The target is the laminin IV type A domain of mouse perlecan, the basement membrane-specific heparan sulfate proteoglycan core protein.

Target sequence: DQIRLSFDQPNDFKGVNVTMPSQPGVPPLSSTQLQIDPALQEFQLVDLSRRFLVHDAFWALPKQFLGNKVDSYGGFLRYKVRYELARGMLEPVQKPDVILVGAGYRLHSRGHTPTHPGTLNQRQVQLSEEHWVHESGRPVQRAEMLQALASLEAVLLQTVYNTKMASVGLSDIVMDTTVTHTTIHGRAHSVEE

The starting binder is a helical miniprotein of 94 residues: SNLSNVLSDKELEEGFERMVRATLRLAKKKGIKISEKKLRDVIRERLGSPAIIRYVFRQDAKEKGKTSKEMLDEFVDKIENDEDTLEDVIEEVQ

Backbone model:
């Protein structure tokens, strides 16, 4: 089973916001920079080159991805991104692909799924502790991962991957649910403490 | 530990003025006449509010173990030396 947001229905765009994790009340972009493209089924951020300092902005997923998601443990969060680069000096942005907020924890996904401009990129991360770190950098314990998933307050997806981006589009967000023991057994012999 | 300070209004103004001057110099070098008033508006819009600027550089400073001032100075240095970015600004002003 899966929770899916495909942007293929009326109102699928409701509840997806852009926020800065440390200042949720300060909008990083104007409302005119948030656009819906029905033909591509994408929620887009446009005119990003008009802003110098947007690299700390994240998409915040809507409420169907929040709350108790313990049944997603060991499964995957997948989504697609398409982006265009702007002119100028490009440097990678040093932000995690995904941030989970829950139970007082802020967990950052490890590493980065490679992406390329001008193409539809698939990103993913497994919802088990070995693929996450606390925002402090310390390792995540299984209990902490389960606690965070049990009361998810936010799921945040990175918007800007390079210092000079023109636009980015988010599509086809999928979270596995009712995950079976196959994924969990793949981790059973790891030491995570 | 992160020992950064909150950016003062003076520090923000100095960084802003450096970017304006760098853009005006490039425009003059290329023989392009632009309105300084409109240039200031364009750069201000691209930077965002002082609250956003302070927030972003405070977070960057924390992540890199530097002060907010060091992060702002590095950013301004990069902009000053990025002719493609400055040309894009000039085109928007025109």
């Amino acid at each position: 089973d899966q929770i899916r947001l495909s942007f293929d229905q009326p109102n699928d765009f409701k509840g997806v916001n852009v926020t800065m994790p440390s200042q949720p009340g300060v909008p990083p972009l104007s409302s005119t920079q948030l656009q819906i493209d029905p033909a591509l089924q994408e929620f887009q951020l446009v005119d990003l080159s008009r802003r110098f300092l947007v690299h700390d902005a994240f998409w915040a997923l809507p409420k169907q991805f929040l709350g108790n998601k313990v049944d997603s443990y060991g499964g995957f969060l997948r989504y697609k991104v398409r982006y265009e680069l702007a002119r100028g000096m490009l440097e990678p942005v040093q932000k995690p692909d995904v941030i989970l907020v829950g139970a007082g924890y802020r967990l950052h996904s490890r590493g980065h799924t490679p992406t390329h401009p001008g193409t539809l990129n698939q990103r993913q991360v497994q919802l088990s502790e070995e693929h996450w770190v606390h925002e402090s950098g310390r390792p995540v314990q299984r209990a902490e991962m389960l606690q965070a998933l049990a009361s998810l307050e936010a799921v945040l997806l990175q918007t800007v991957y390079n210092t000079k981006m023109a636009s980015v589009g988010l599509s086809d967000i999928v979270m596995d649910t009712t995950v079976t023991h196959t994924t969990i057994h793949g981790r059973a012999h790891s030491v995570e403490e | 530990s992160n020992l950064s300070n909150v950016l003062s209004d003076k520090e923000l103004e100095e960084g802003f003025e450096r970017m304006v001057r760098a853009t005006l110099r490039l425009a003059k070098k290329k023989g392009i006449k632009i309105s300084e008033k409109k240039l200031r508006d364009v750069i201000r819009e691209r930077l965002g509010s002082p609250a956003i600027i302070r927030y972003v550089f405070r977070q960057d400073a924390k992540e890199k173990g530097k002060t907010s001032k060091e992060m702002l100075d590095e950013f301004v240095d990069k902009i000053e030396n990025d002719e493609d970015t400055l040309e894009d600004v000039i085109e928007e002003v025109q």

The site consists mostly of loops. Target Phe52 and Leu53 form a hydrophobic patch, with target Met20, Val26 and His55 nearby and a charged rim that includes target Arg50, Arg87, Glu91 and Lys95. All structures and binding effects are model predictions, and experiments might show otherwise.

Each mutant is made from and compared with the template, the best design so far. Residues not marked as the target's belong to the binder.

## Mutant 1

Asn5 to Asp changes a loop residue with no steady target contact, and Ile52 to Glu replaces a helix 3 residue resting on target Val26. The predicted grip is about as tight as before, and the template stays. Glu52 keeps that contact and forms a salt bridge with target Arg51, which may offset the cost of placing a charge beside nonpolar surface.

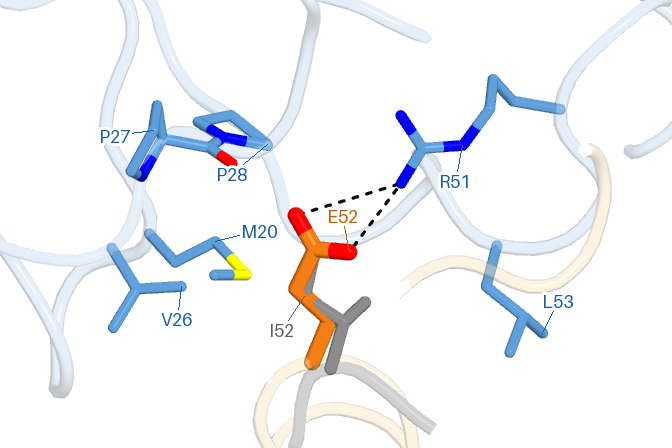
Ile52 to Glu, with the old side chain in gray, the new one in orange, and target residues including Val26 and Arg51 in blue. Only one of the repeated predictions is pictured each time, with dashes for its possible hydrogen bonds; the text goes by what most predictions agree on, which may be fewer bonds.

## Mutant 2

Ile52 to Val is combined with Phe75 to Tyr and Lys78 to Ala in helix 4. Ile52 touches target Val26, Phe75 lies against target Phe52 and Leu53, and Lys78 pairs with target Glu91. The modelled interaction loses strength against the template, which is kept. Val52 shifts to target His55 and Tyr75 hydrogen-bonds to the backbone of target Phe52, but Ala78 only grazes target Met89. The lost salt bridge or a partly buried hydroxyl could be responsible.

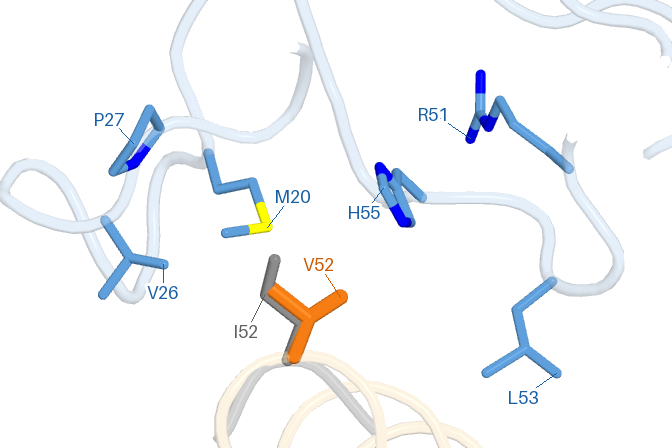
Ile52 to Val, with target Val26, Leu53 and His55.

## Mutant 3

The substitutions are Leu47 to Met in helix 2, and Ile52 to Tyr and Ile53 to Val in helix 3. The old residues touch target Phe52, Val26 and Leu53, respectively. The predicted effect on binding is favorable, and all three enter the template. Met47 reaches both target Phe52 and Leu53, while Val53 keeps its predecessor's contact. Tyr52 spans target Met20, Val26, Pro28 and Leu53 and hydrogen-bonds to the backbone of the last. Broader hydrophobic coverage probably underlies the joint gain.

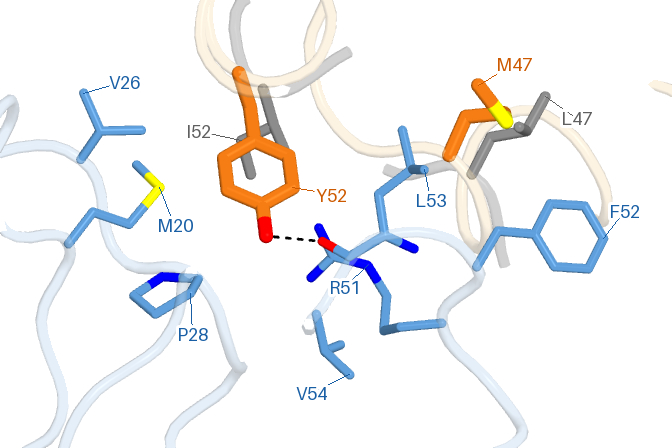
Ile52 to Tyr and Leu47 to Met, with target Met20, Val26, Pro28, Phe52 and Leu53.

## Mutant 4

Leu12 to Arg and Glu80 to Val alter residues outside the interface, while Lys78 to Phe replaces the partner of target Glu91. Together they destabilize the computed complex and are dropped. Phe78 meets target Met89, Glu91, Thr163 and Lys164, but the salt bridge is gone and Tyr52 leaves target Val26 and Pro28. A ring may be a poor exchange for a charge on this largely polar surface.

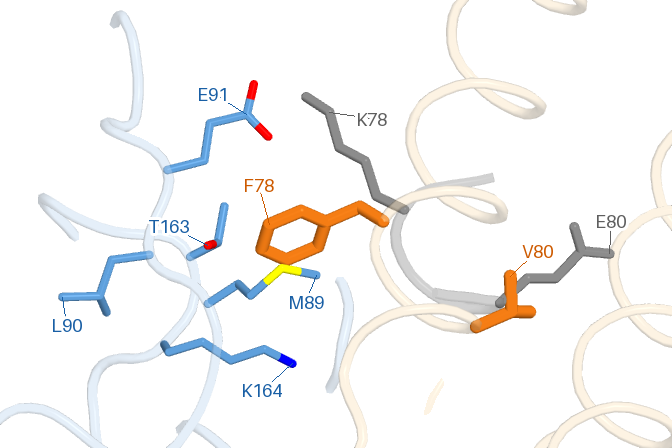
Lys78 to Phe and Glu80 to Val, with target Met89, Glu91 and Lys164.

## Mutant 5

Met47 to Leu reverts a residue touching target Phe52 and Leu53. Asp60 to His replaces a helix 3 residue that hydrogen-bonds to target His55 and pairs with target Lys95. Predicted binding is impaired, so the template stands. Leu47 no longer reaches target Leu53, and His60 keeps the hydrogen bond without the salt bridge. Either loss could matter.

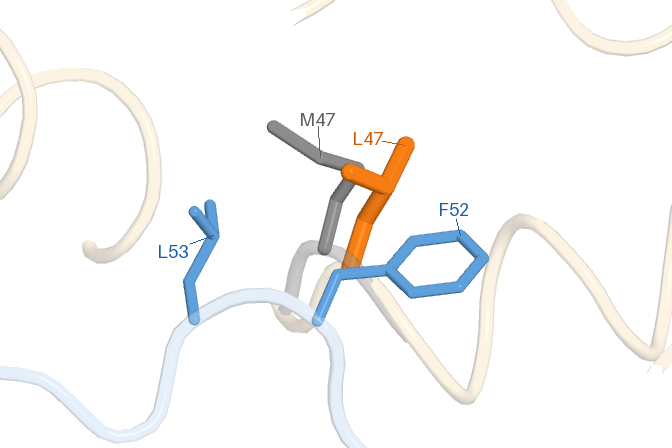
Met47 to Leu, with target Phe52 and Leu53.

## Mutant 6

This mutant carries Leu3 to Pro, Arg46 to Met and Ala51 to Asp. Only Arg46, in helix 2, has steady contacts, lying against target Arg50 and Phe52 and hydrogen-bonding to the backbone of target Ser49. The set is predicted to enhance affinity and is carried forward. Met46 gives up that bond but retains the packing and its own main-chain hydrogen bonds, while Pro3 and Asp51 stay off the target. Removing a positive charge near target Arg50 and Arg51 may help, although no substitution is tested alone.

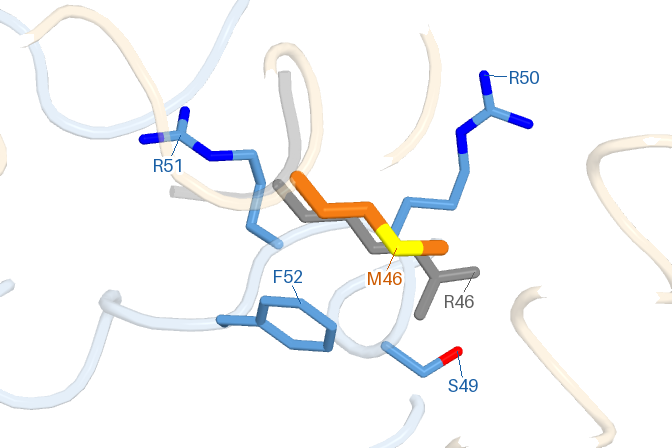
Arg46 to Met, with target Ser49, Arg50, Arg51 and Phe52.

## Mutant 7

Tyr52 to Glu, Gln59 to Arg and Asp60 to Arg all fall in helix 3. Tyr52 covers target Met20, Pro28 and Leu53, while Gln59 and Asp60 hydrogen-bond to target Ser22 and His55, respectively. The modelled grip is looser, and the template is retained. Glu52 pairs with target Arg51 and Arg59 with target Asp56, but Arg59 also approaches the like-charged target Lys95, and Arg60 lets go of target His55. The new salt bridges apparently cannot make up for this and the missing ring.

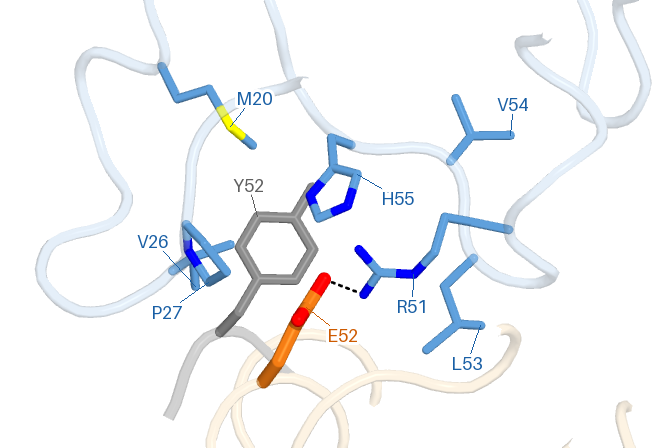
Tyr52 to Glu, with target Val26, Arg51 and His55.

## Mutant 8

Asn5 to Asp is paired with Met71 to Ile in helix 4, and neither old residue steadily contacts the target. The computed interaction is weaker than the template's, so neither is kept. The new residues also lie off the interface. Tyr52 trades target Pro28 for target Val26, and Lys78 packs less against target Glu91, but the contacts offer no clear explanation.

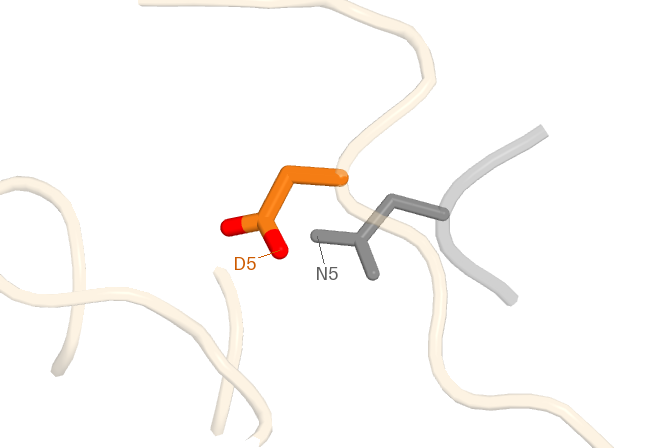
Asn5 to Asp, with no target residue close enough to be drawn.

## Mutant 9

Tyr55 to Asn replaces a helix 3 ring touching target Met20, Ser22, Gln23 and Asp56. It comes with Asp60 to Tyr and Lys78 to His, which change the partners of target His55 and Glu91. The predicted effect on binding is essentially null, and the template stays. Asn55 holds only target Gln23, Tyr60 preserves the hydrogen bond to target His55, and His78 bonds to the backbone of target Met89. Gains and losses may cancel.

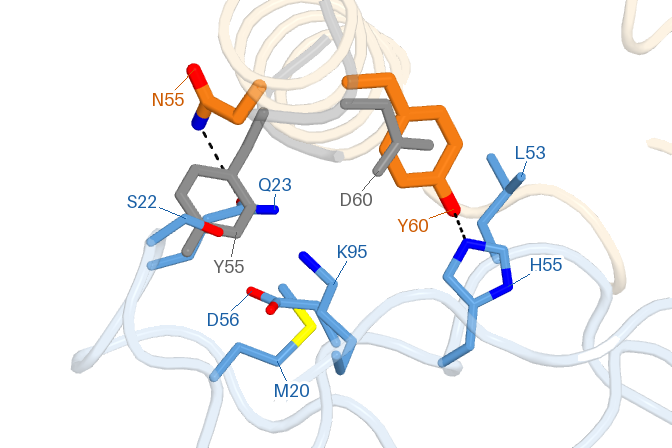
Tyr55 to Asn and Asp60 to Tyr, with target Gln23, His55 and Asp56.

## Mutant 10

Arg44 to Lys in helix 2 and Met71 to Ile affect residues without steady target contacts. They leave the modelled complex about as stable as before and are not adopted. Neither new side chain engages the target, which probably explains the tolerance despite some shifted contacts at Met47 and Tyr55.

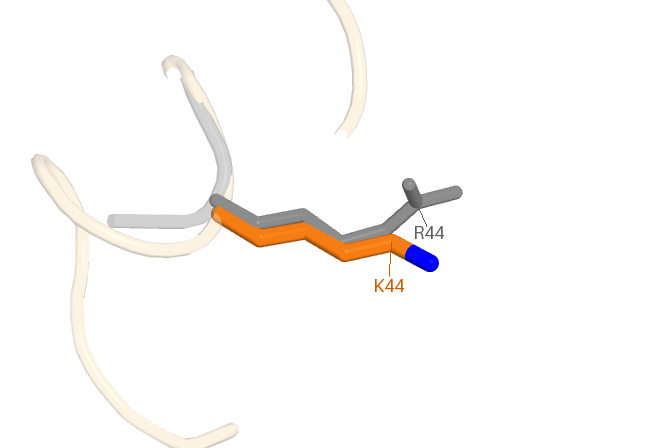
Arg44 to Lys, with no target residue near enough to show.

## Mutant 11

Tyr52 to Glu is joined by Ile79 to Ala in helix 4 and Asp88 to Glu in helix 5. Tyr52 covers target Met20, Pro28 and Leu53, Ile79 touches target Phe52, and Asp88 pairs with target Arg87. Predicted binding is severely impaired, and the mutant is discarded. The binder cannot be placed reliably, so its new contacts are unknown. Removing hydrophobic bulk from two parts of the interface at once is a plausible cause.

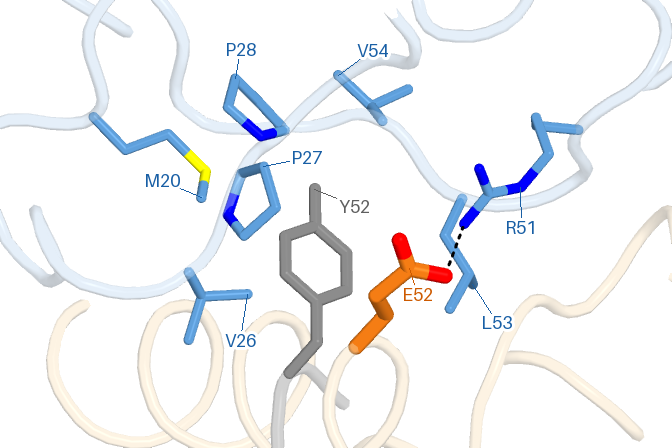
Tyr52 to Glu, with target Met20, Pro28 and Leu53.

## Mutant 12

The substitutions are Met46 to Tyr, Tyr52 to Asp and Glu92 to Asp. Met46 rests on target Arg50 and Phe52, Tyr52 on target Met20, Pro28 and Leu53, and Glu92 pairs with target Arg50. The combination is expected to reduce affinity and is set aside. Tyr46 and Asp92 largely preserve the old contacts, whereas Asp52 touches only target Met20, making position 52 the likeliest source of the loss.

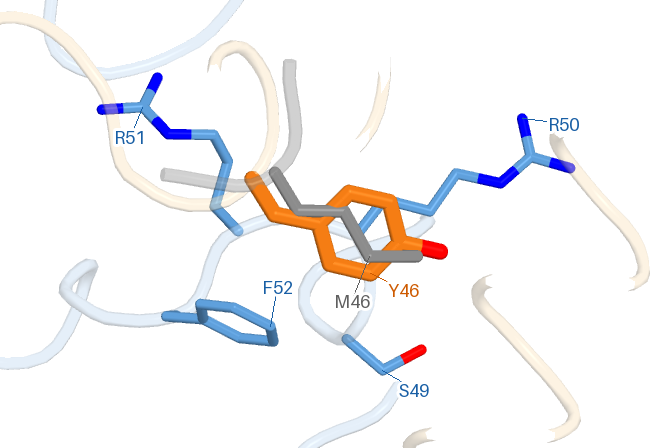
Met46 to Tyr, with target Arg50 and Phe52.

## Mutant 13

Lys38 to Arg and Arg44 to Lys exchange helix 2 residues that lie outside the interface. The predicted grip is neither appreciably tighter nor looser, and the template stands. Both new residues conserve the charge and stay clear of the target, which likely accounts for the result.

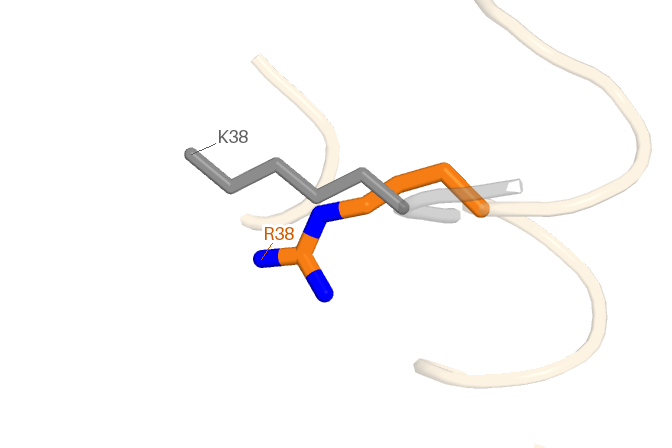
Lys38 to Arg, with no target residue within drawing range.

## Mutant 14

Glu45 to Trp, Met46 to Tyr and Gly48 to Tyr cluster at the end of helix 2 and in the following loop. Glu45 brushes target Arg50 and Arg51, Met46 rests on target Arg50 and Phe52, and Gly48 grazes target Arg51. The substitutions greatly destabilize the computed complex and are rejected. All three rings find contacts, with Tyr48 reaching target Pro27, Arg51 and Leu53. However, Met47 loses target Leu53, and Tyr52 loses target Met20 and Pro28. The added bulk may displace better packing, or the loop may need glycine's flexibility.

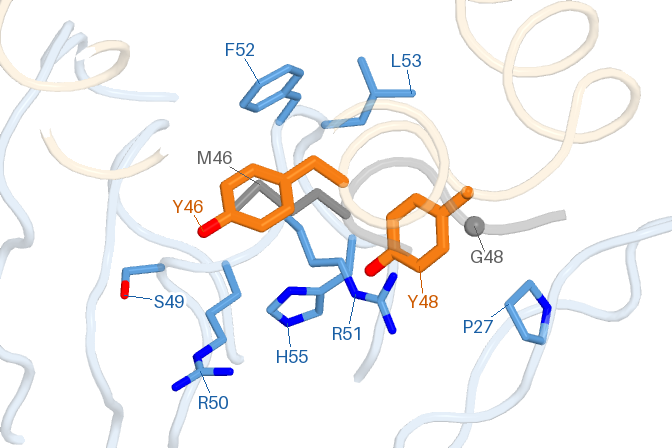
Met46 to Tyr and Gly48 to Tyr, with target Pro27, Arg50, Arg51, Phe52 and Leu53.

## Mutant 15

Ile79 to Phe and Asn81 to Gln lie in helix 4, where Ile79 touches target Phe52 and Asn81 skims target Met89. The predicted effect on binding is strongly favorable, and this mutant becomes the template. Phe79 sits against target Phe52, while Gln81 remains marginal. Elsewhere, Met19 reaches target Phe52, Tyr52 regains target Val26, and Lys78 adds target Met89. The larger ring probably completes a pocket around target Phe52, though a contribution from Gln81 cannot be excluded.

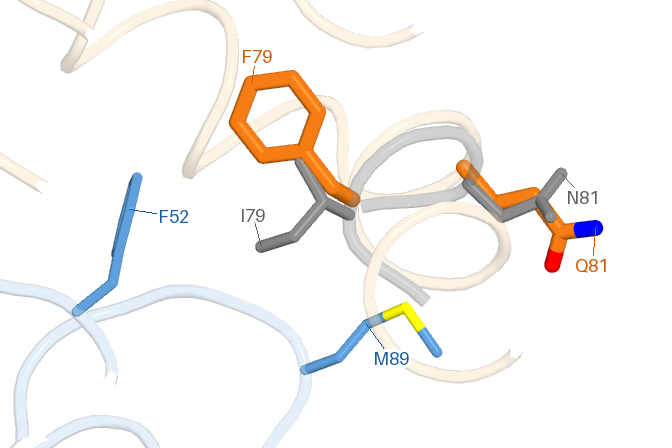
Ile79 to Phe and Asn81 to Gln, with target Phe52 and Met89.

## Mutant 16

Met19 to Leu in helix 1 accompanies Tyr52 to Glu and Val53 to Pro. Met19 touches target Phe52, Tyr52 spans target Met20, Val26, Pro28 and Leu53, and Val53 meets target Leu53. The modelled complex is much less stable, so the template is kept. Leu19 falls out of contact, Glu52 holds only target Arg51 and Leu53, and Asp60 loses target His55. Pro53 still touches target Leu53 but may distort helix 3, compounding the lost packing.

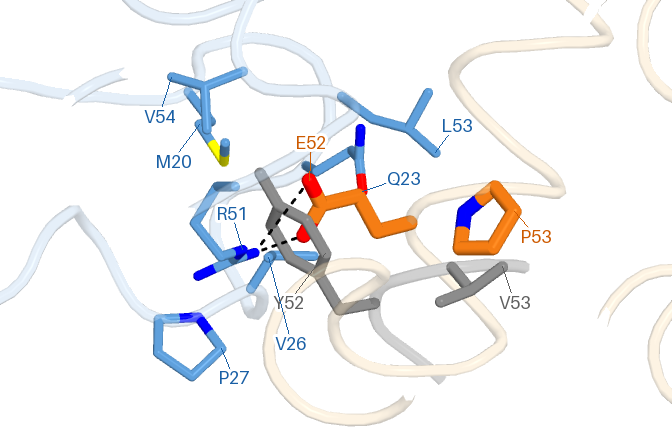
Tyr52 to Glu and Val53 to Pro, with target Val26, Arg51 and Leu53.

## Mutant 17

Val53 to Leu and Val56 to Asn change two helix 3 residues lying against target Leu53, and Lys78 to Leu changes one touching target Met89 and Glu91. Predicted binding is greatly impaired, and none is retained. No dependable arrangement of the complex emerges. A polar amide beside target Leu53, crowding at position 53 and removal of the lysine's charge are all possible causes.

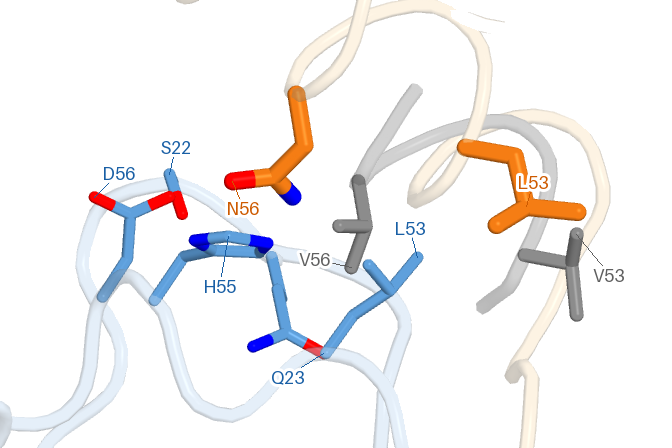
Val56 to Asn and Val53 to Leu, with target Leu53, His55 and Asp56.

## Mutant 18

Lys78 to Phe is combined with Asp84 to Glu and Thr85 to Leu in helix 5. Lys78 pairs with target Glu91 and Asp84 with target Arg87, while Thr85 touches target Phe52 and hydrogen-bonds to target Lys164. The set is predicted to reduce affinity sharply, and the template stays. The binder's position is too uncertain to assign contacts. Phe78 and Leu85 cannot make their predecessors' polar side-chain bonds, and Leu85 might also crowd target Phe52.

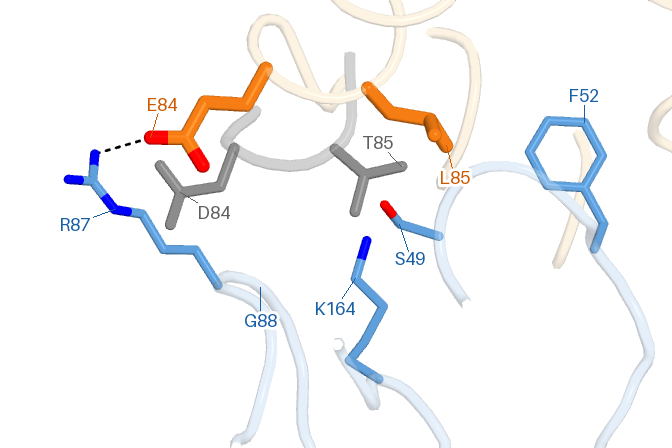
Thr85 to Leu and Asp84 to Glu, with target Phe52, Arg87 and Lys164.

## The resulting design

The best design overall is mutant 15: SNPSNVLSDKELEEGFERMVRATLRLAKKKGIKISEKKLRDVIREMMGSPDYVRYVFRQDAKEKGKTSKEMLDEFVDKFEQDEDTLEDVIEEVQ

It is predicted to bind far better than the starting binder. It carries Leu3 to Pro, Arg46 to Met, Leu47 to Met, Ala51 to Asp, Ile52 to Tyr, Ile53 to Val, Ile79 to Phe and Asn81 to Gln.

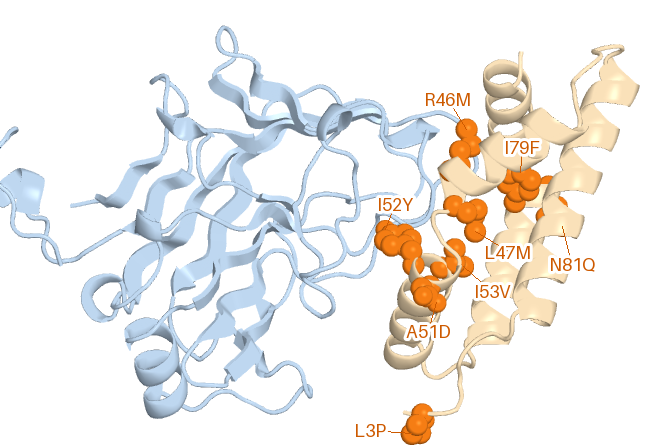
The whole final complex, with the target in pale blue, the binder in pale orange, and side chains that differ from the start as orange spheres.

The predictions favor a binder that encloses target Phe52 and Leu53 in nonpolar side chains: flexible methionines at 19, 46 and 47, phenylalanines at 57, 75 and 79, and compact valines at 53 and 56. At position 52 they favor tyrosine, which covers target Met20, Val26 and Pro28 while hydrogen-bonding to the backbone of target Leu53.

Around this core, the favored design complements the polar rim. Asp60 and Thr85 hydrogen-bond to target His55 and Lys164, Lys78 pairs with target Glu91, and acidic residues at 63, 82, 84, 87, 88 and 92 meet the target's arginines and lysines.

Because substitutions always come in groups, individual preferences are inferences. With that limit, the predictions argue against replacing Tyr52 with an acid, making position 78 nonpolar, or crowding positions 45, 46 and 48 with rings. More tentatively, they disfavor a small residue at 79, proline or leucine at 53, a polar residue at 56 and leucine at 85. New contacts at the rim do not appear to repay lost packing on the hydrophobic patch.